Engineer: The target is succinate dehydrogenase assembly factor 2 from Candidatus Legionella polyplacis, or possibly one domain of it: MINSILSKRYRKIKWRCRRGILELDLIFRKFVNNNISLLSNKQLFFFEILINYDDQVLFDWFMGYKFPSDKNIQNIIETININNFIYK

The starting design is an 89-residue minibinder: DEETERMMEYIERQLKVAEIILKDVDKQTKNKEVKGLVKIARAYVKFMKAAMKKFDKGKGGDDGKEIAKLIEPGLRELQKVMLLILLLL

Backbone model:
Amino acid sequence: MINSILSKRYRKIKWRCRRGILELDLIFRKFVNNNISLLSNKQLFFFEILINYDDQVLFDWFMGYKFPSDKNIQNIIETININNFIYK
Amino acid sequence: DEETERMMEYIERQLKVAEIILKDVDKQTKNKEVKGLVKIARAYVKFMKAAMKKFDKGKGGDDGKEIAKLIEPGLRELQKVMLLILLLL
Repeated sequence: MINSILSKRYRKIKWRCRRGILELDLIFRKFVNNNISLLSNKQLFFFEILINYDDQVLFDWFMGYKFPSDKNIQNIIETININNFIYK
Repeated sequence: DEETERMMEYIERQLKVAEIILKDVDKQTKNKEVKGLVKIARAYVKFMKAAMKKFDKGKGGDDGKEIAKLIEPGLRELQKVMLLILLLL
């Protein structure tokens, strides 16, 4: 039961990680494919919040045009950046 | 200015993150193109760290605003190079 619920949650997250901007699609797809099962509950909660933002907002944050004010959003972006370069 | 200081603290943290990533990538990759991109990215990190030190000395005045104008485009260029590295693995 718990593994089935978690698997459905991951599938929904993977679907929402498909983006209309190529840079975001690369960043999120690499992160989710390699890391989603390793996230703490807190990290997963804020990741789900993060992916609900519009493409332009996310693009500006990841590419350095704007800066998130929420520290939890800052932390999940940092987690994504660090873990995308770590080998499995 | 509190907003500017929060922005600079965030940028400083991102430079620390980038430096950790770049050292690890350089150590593990055998791809010469990636090694070249790492050198470029580390040059941007070095430039921005120097600019951050000058900003700390000049903050609250016109000098601080001028220095911030150098830091922001530098971060954008760093992120572009980091994305290219990510694409190449």

Where do they meet?

Analyst: Binder helix 1 runs past target F67, E78 and I82, while helix 3 covers target L26, I27 and M63 through Y65. Both reach target F85. All the structures and binding outcomes here are computed predictions, with nothing measured.

Engineer: What does I21W/L87A do to the binder?

Analyst: It makes a much poorer predicted binder. In helix 1, I21 packs against target I82 and F85; tryptophan keeps F85 and hydrogen-bonds to its backbone, but loses I82. In helix 3, alanine hardly reaches target L26. The pose shifts, perhaps because both hydrophobic fits are disturbed.

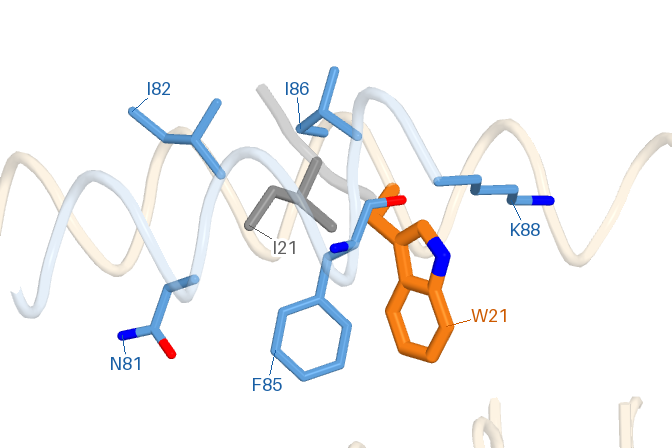
I21W beside target I82 and F85, with the old side chain gray, the new one orange and target residues blue. These views use one predicted model apiece and draw its polar contacts as dashes; the text goes by what most predictions agree on, which may be fewer bonds.

Engineer: And Q28R/R76L?

Analyst: That mutant is also a far poorer predicted binder. Binder 28 trades packing on target Y87 for a backbone hydrogen bond to target I86, and brings a positive charge near target K88. Repulsion may contribute, since L76 still covers target G64 and Y65.

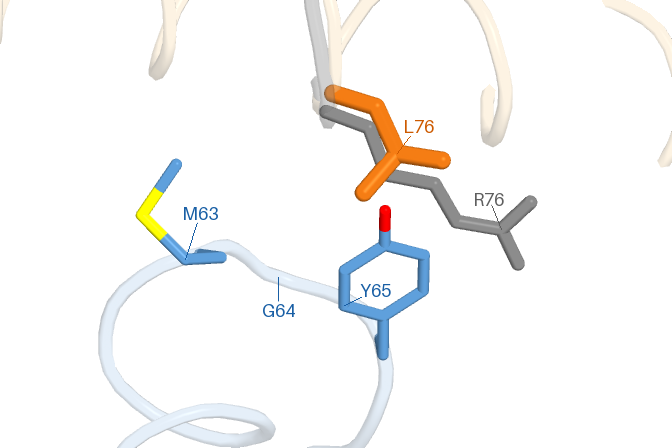
R76L with target M63, G64 and Y65.

Engineer: How about R76P/L86Q?

Analyst: It is a poorer predicted binder. Glutamine keeps L86's backbone hydrogen bond to target K30 but gives up the hydrophobic target L26 and I27. Proline preserves the contacts at 76, yet may distort helix 3. Either could matter.

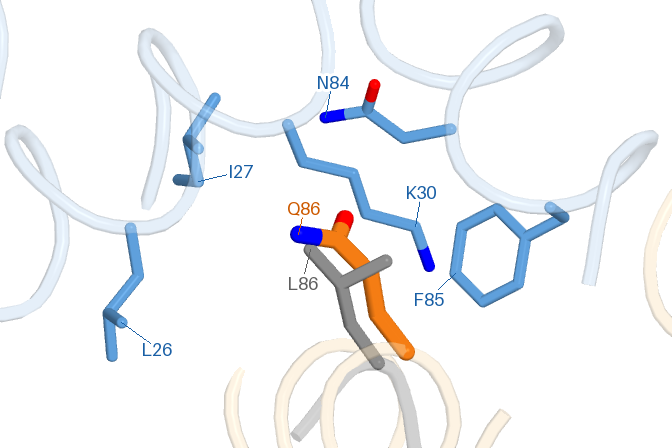
L86Q among target L26, I27, K30 and F85.

Engineer: What happens with Y10F/V25N?

Analyst: The result is a much poorer predicted binder, with no reliable docking. Originally, Y10 rests on target F67, P68 and Q74, and V25 on target F85. One mutation removes a hydroxyl and the other makes a hydrophobic contact polar; their effects cannot be separated.

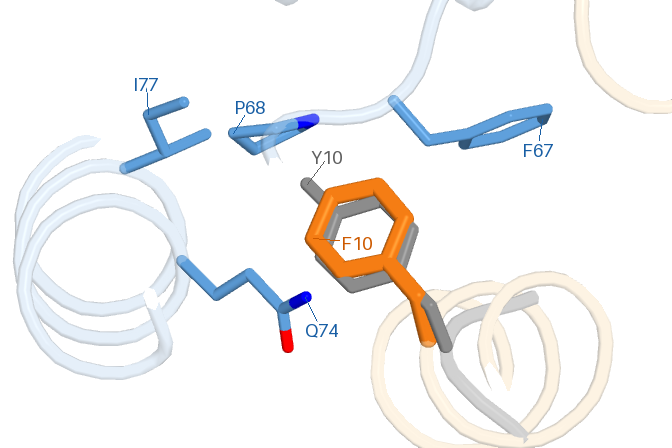
Y10F near target F67, P68 and Q74.

Engineer: Does L75M/L89I change anything?

Analyst: It is about as good a predicted binder as the start, which stays the current lead. Methionine loosens the contact with target F67, while isoleucine in the terminal loop picks up target F85. These may offset each other.

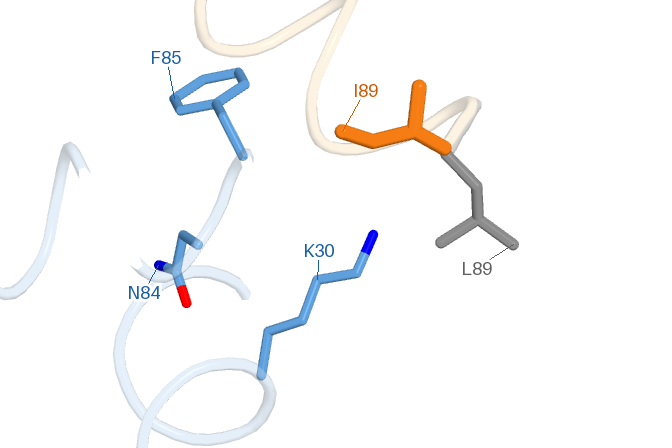
L89I near target K30, N84 and F85.

Engineer: What about Y10H/R13A?

Analyst: This pair gives a far poorer predicted binder, lacking a dependable pose. Histidine offers target F67 a smaller, more polar ring. Alanine cannot make R13's salt bridge to target E78 or hydrogen bond to target N75. Relieving the repulsion from target K71 apparently does not compensate.

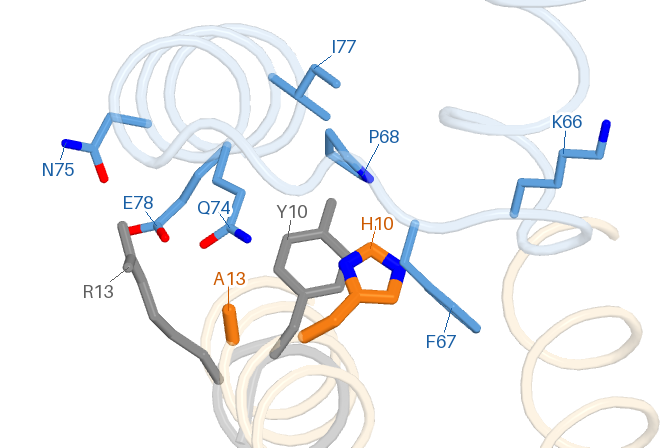
Y10H/R13A laid onto the earlier pose, with target F67, P68, N75 and E78.

Engineer: And V17N/L83V?

Analyst: This mutant is a better predicted binder and becomes the current lead. N17 keeps target I82 but leaves E78, which binder Y10 and Q14 now contact, Q14 through a hydrogen bond. The smaller V83 retains target E23 and M63 while releasing I27. A polar partner for the acidic E78 may help, though neither mutation can be credited alone.

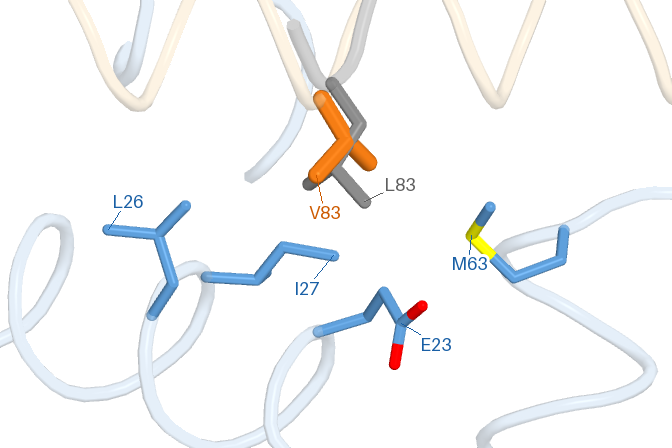
L83V among target E23, L26, I27 and M63.

Engineer: From there, what does L75Y/R76I do?

Analyst: It yields a better predicted binder, so the current lead now carries both pairs. Binder 75 moves from target F67 to G64. I76 covers target G64 and Y65, where arginine in the previous lead reaches only Y65. Glycine leaves its backbone exposed, so closer packing there plausibly outweighs binder Y10 leaving target E78.

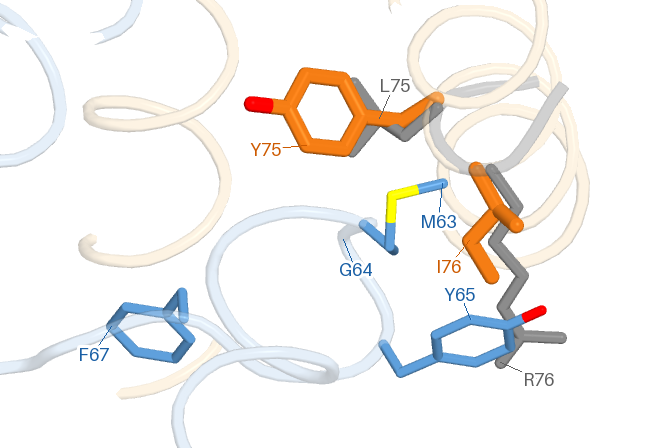
L75Y/R76I with target G64, Y65 and F67.

Engineer: How does Q79V/M82L fare?

Analyst: It is a much poorer predicted binder, and no pose is trustworthy. In the current lead, Q79 lies against target M63 and M82 against target F85. The shorter, branched replacements may fit less well than those flexible chains.

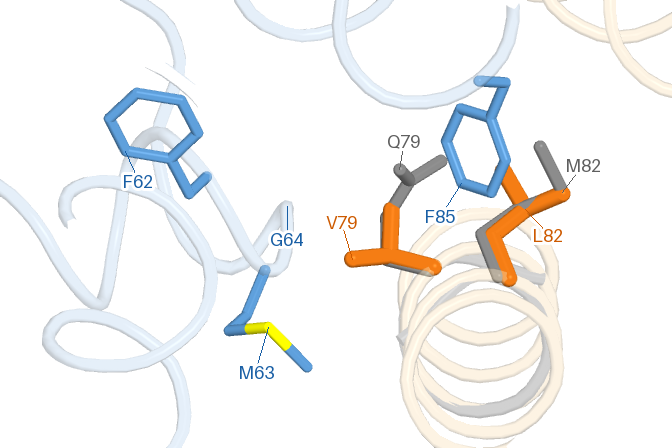
Q79V/M82L laid onto the earlier pose, with target M63 and F85.

Engineer: And Q14N/G64Q?

Analyst: The mutant is neither a better nor a poorer predicted binder. The shorter N14 loses the hydrogen bond to target E78, while binder 64 has no steady contact either way. Binder Y10 gains target E78 and binder K80 gains target M63, possibly compensating.

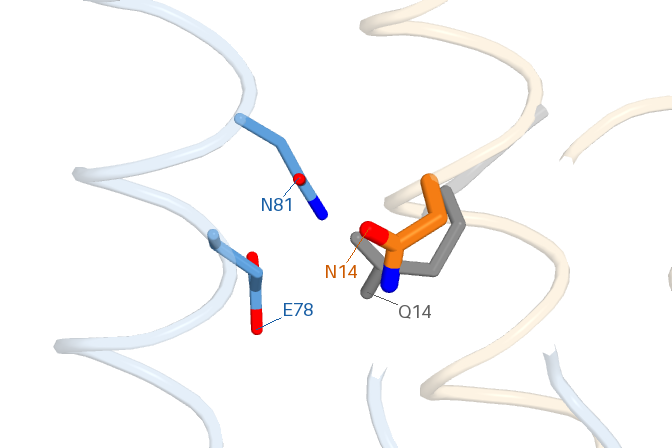
Q14N near target E78 and N81.

Engineer: What comes of Y10W/I85K?

Analyst: A far poorer predicted binder, with a shifted pose. Tryptophan adds target I77 and a backbone hydrogen bond to target Q74. Lysine keeps target F85 and bonds to its backbone, but approaches the like-charged target K88. Binder R13 and Q14 lose their hydrogen bonds to target Q74 and E78.

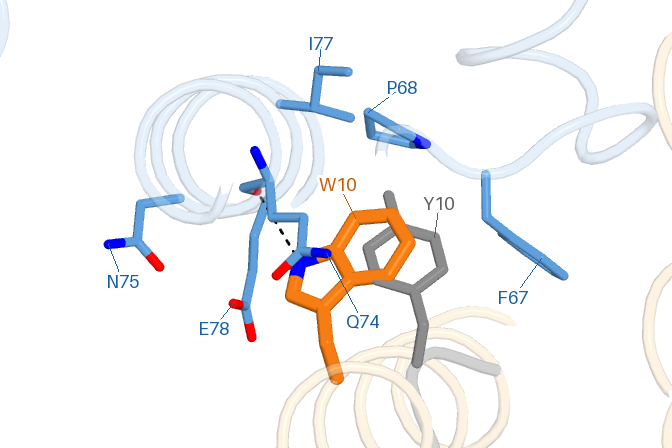
Y10W with target F67, P68, Q74 and I77.

Engineer: What about Y75N/I76W?

Analyst: That is a much poorer predicted binder than the current lead. N75 only grazes the target G64 that tyrosine covers, although W76 keeps target G64 and Y65 and adds a backbone hydrogen bond. Farther off, binder Q14 loses target E78 and L86 loses its bond to target K30, suggesting a wider disturbance.

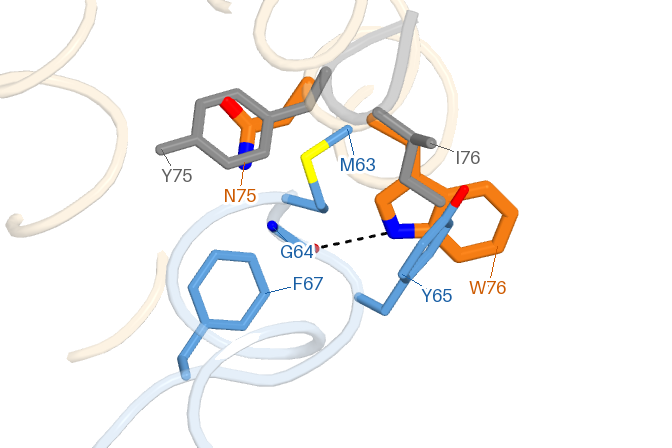
Y75N/I76W with target M63, G64, Y65 and F67.

Engineer: And Q14S/Q79N?

Analyst: It comes out an equivalent predicted binder. Serine loses target E78, again suggesting that Q14's hydrogen bond is dispensable. N79 stays on target M63 and hydrogen-bonds to its backbone, so a shorter amide appears tolerable there.

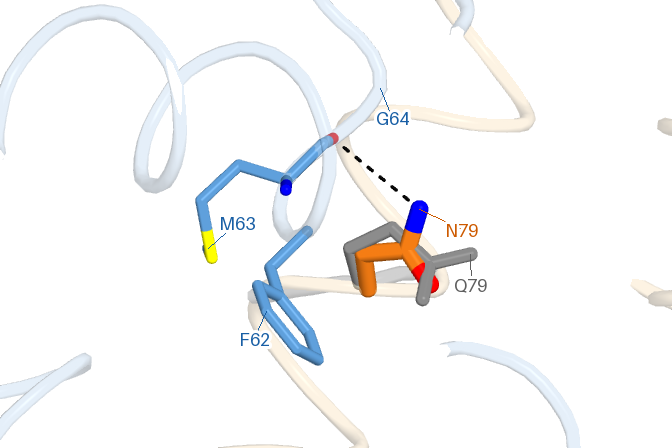
Q79N beside target F62, M63 and G64.

Engineer: How does Y10I/L87Y compare?

Analyst: As a predicted binder, it roughly matches the current lead. Isoleucine keeps target F67 and Q74 but loses P68, whose backbone now bonds to binder R6. Tyrosine covers target L26 as leucine does. Position 10 apparently need not be aromatic.

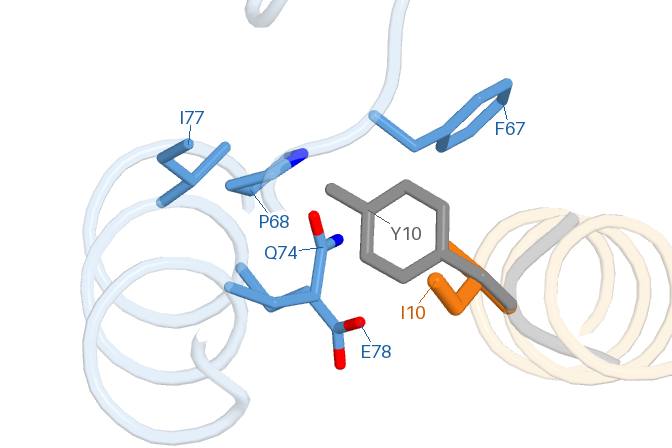
Y10I near target F67, P68 and Q74.

Engineer: And Q79Y/L87N?

Analyst: Together they make a far poorer predicted binder. The pose shifts, with Y79 only brushing target M63 and its neighbors, and N87 hardly meeting target L26. As with the earlier alanine, a small residue at 87 may leave L26 uncovered, though both mutants carry another mutation.

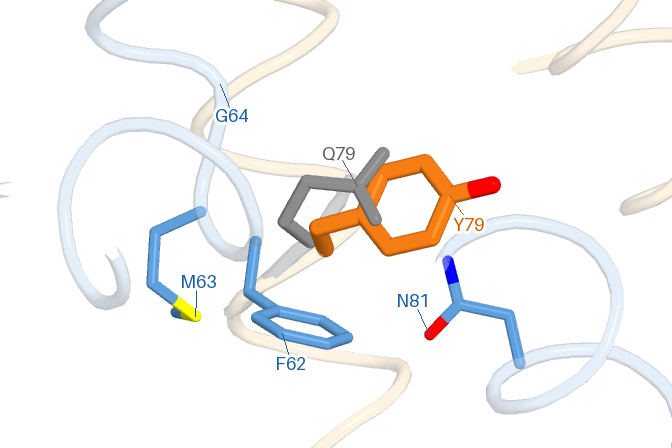
Q79Y near target F62, M63 and N81.

Engineer: What does Y10W/L89Q give?

Analyst: A comparable predicted binder. Tryptophan keeps tyrosine's contacts and adds target I77 and E78, while Q89 loosens its hold on target F85. Since W10 is tolerated here, I85K is the likelier cause of the drop with Y10W/I85K.

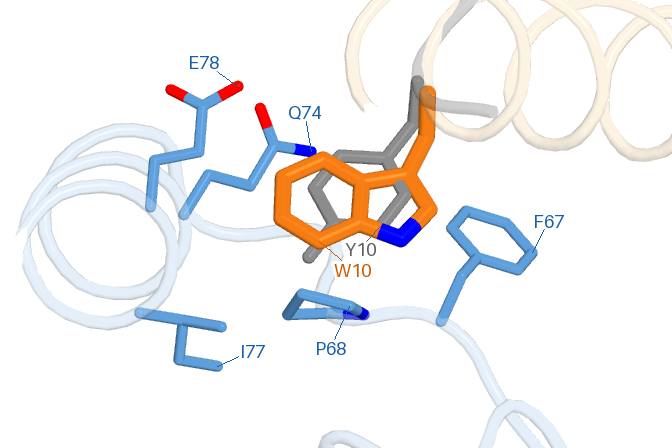
Y10W beside target F67, P68, I77 and E78.

Engineer: What about I85V/L86I?

Analyst: This mutant is a much poorer predicted binder, with no convincing placement. In the current lead, I85 meets target F85, and L86 nestles among target L26, I27, K30, N84 and F85. Both replacements remain hydrophobic, so length and branching probably matter here.

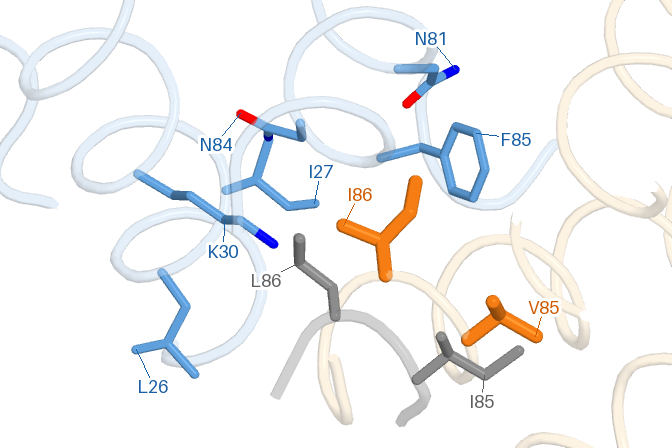
I85V/L86I with target L26, I27, K30 and F85.

Engineer: And E3D/L89T?

Analyst: It is a similar predicted binder. The shorter D3 leaves target F67, and T89 leaves target F85, just grazing K30. These contacts at the binder's ends seem to contribute little.

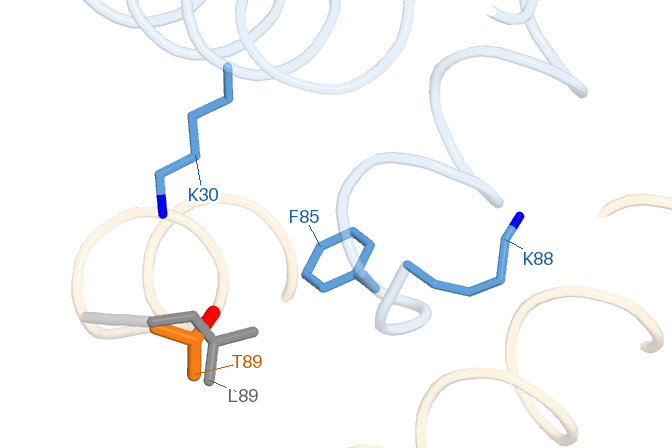
L89T near target K30, F85 and K88.

Engineer: How does K80W/L86Y turn out?

Analyst: It makes a far poorer predicted binder. Where lysine only skims the target, W80 packs against target E23, F59 and M63 and hydrogen-bonds to Y65. Y86, however, loses target L26 and the backbone bond to K30. That loss may outweigh the added contacts.

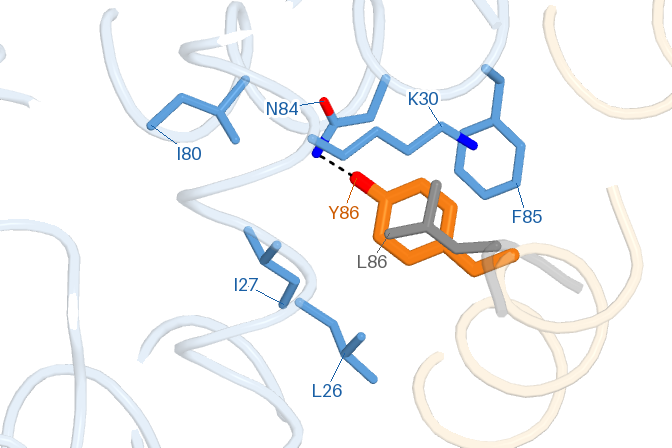
L86Y among target L26, I27, K30 and F85.

Engineer: Which design is best overall?

Analyst: The one carrying V17N/L75Y/R76I/L83V, a far better predicted binder than the start, with a confidently modelled interface: DEETERMMEYIERQLKNAEIILKDVDKQTKNKEVKGLVKIARAYVKFMKAAMKKFDKGKGGDDGKEIAKLIEPGYIELQKVMVLILLLL

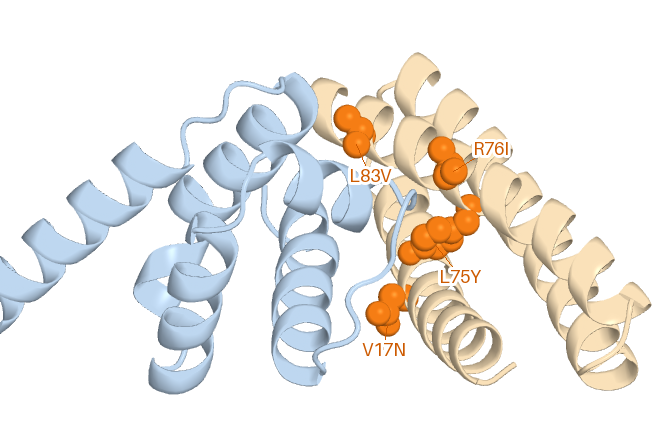
The final complex, with the target pale blue, the binder pale orange and the changed side chains as orange spheres.

Engineer: So what does this target want?

Analyst: The predictions favor a snug hydrophobic surround for target F85, from binder I21, V25, M82 and I85. They favor leucine at 86, between target L26, I27 and F85, and a sizable leucine or tyrosine at 87 against L26. Binder Y75 with I76 suits target G64 and Y65, while an amide at 79 and V83 suit target M63.

Along helix 1, they favor tyrosine, tryptophan or isoleucine at 10 against target F67, R13 paired with target E78, and N17 beside target I82. Binder positions 3, 14 and 89 look forgiving.

They argue against positive charge near target K88, small residues at 87, proline in helix 3, and reshaping the side chains around target F85, even conservatively. Because the mutations come in pairs, each single-position preference remains an inference.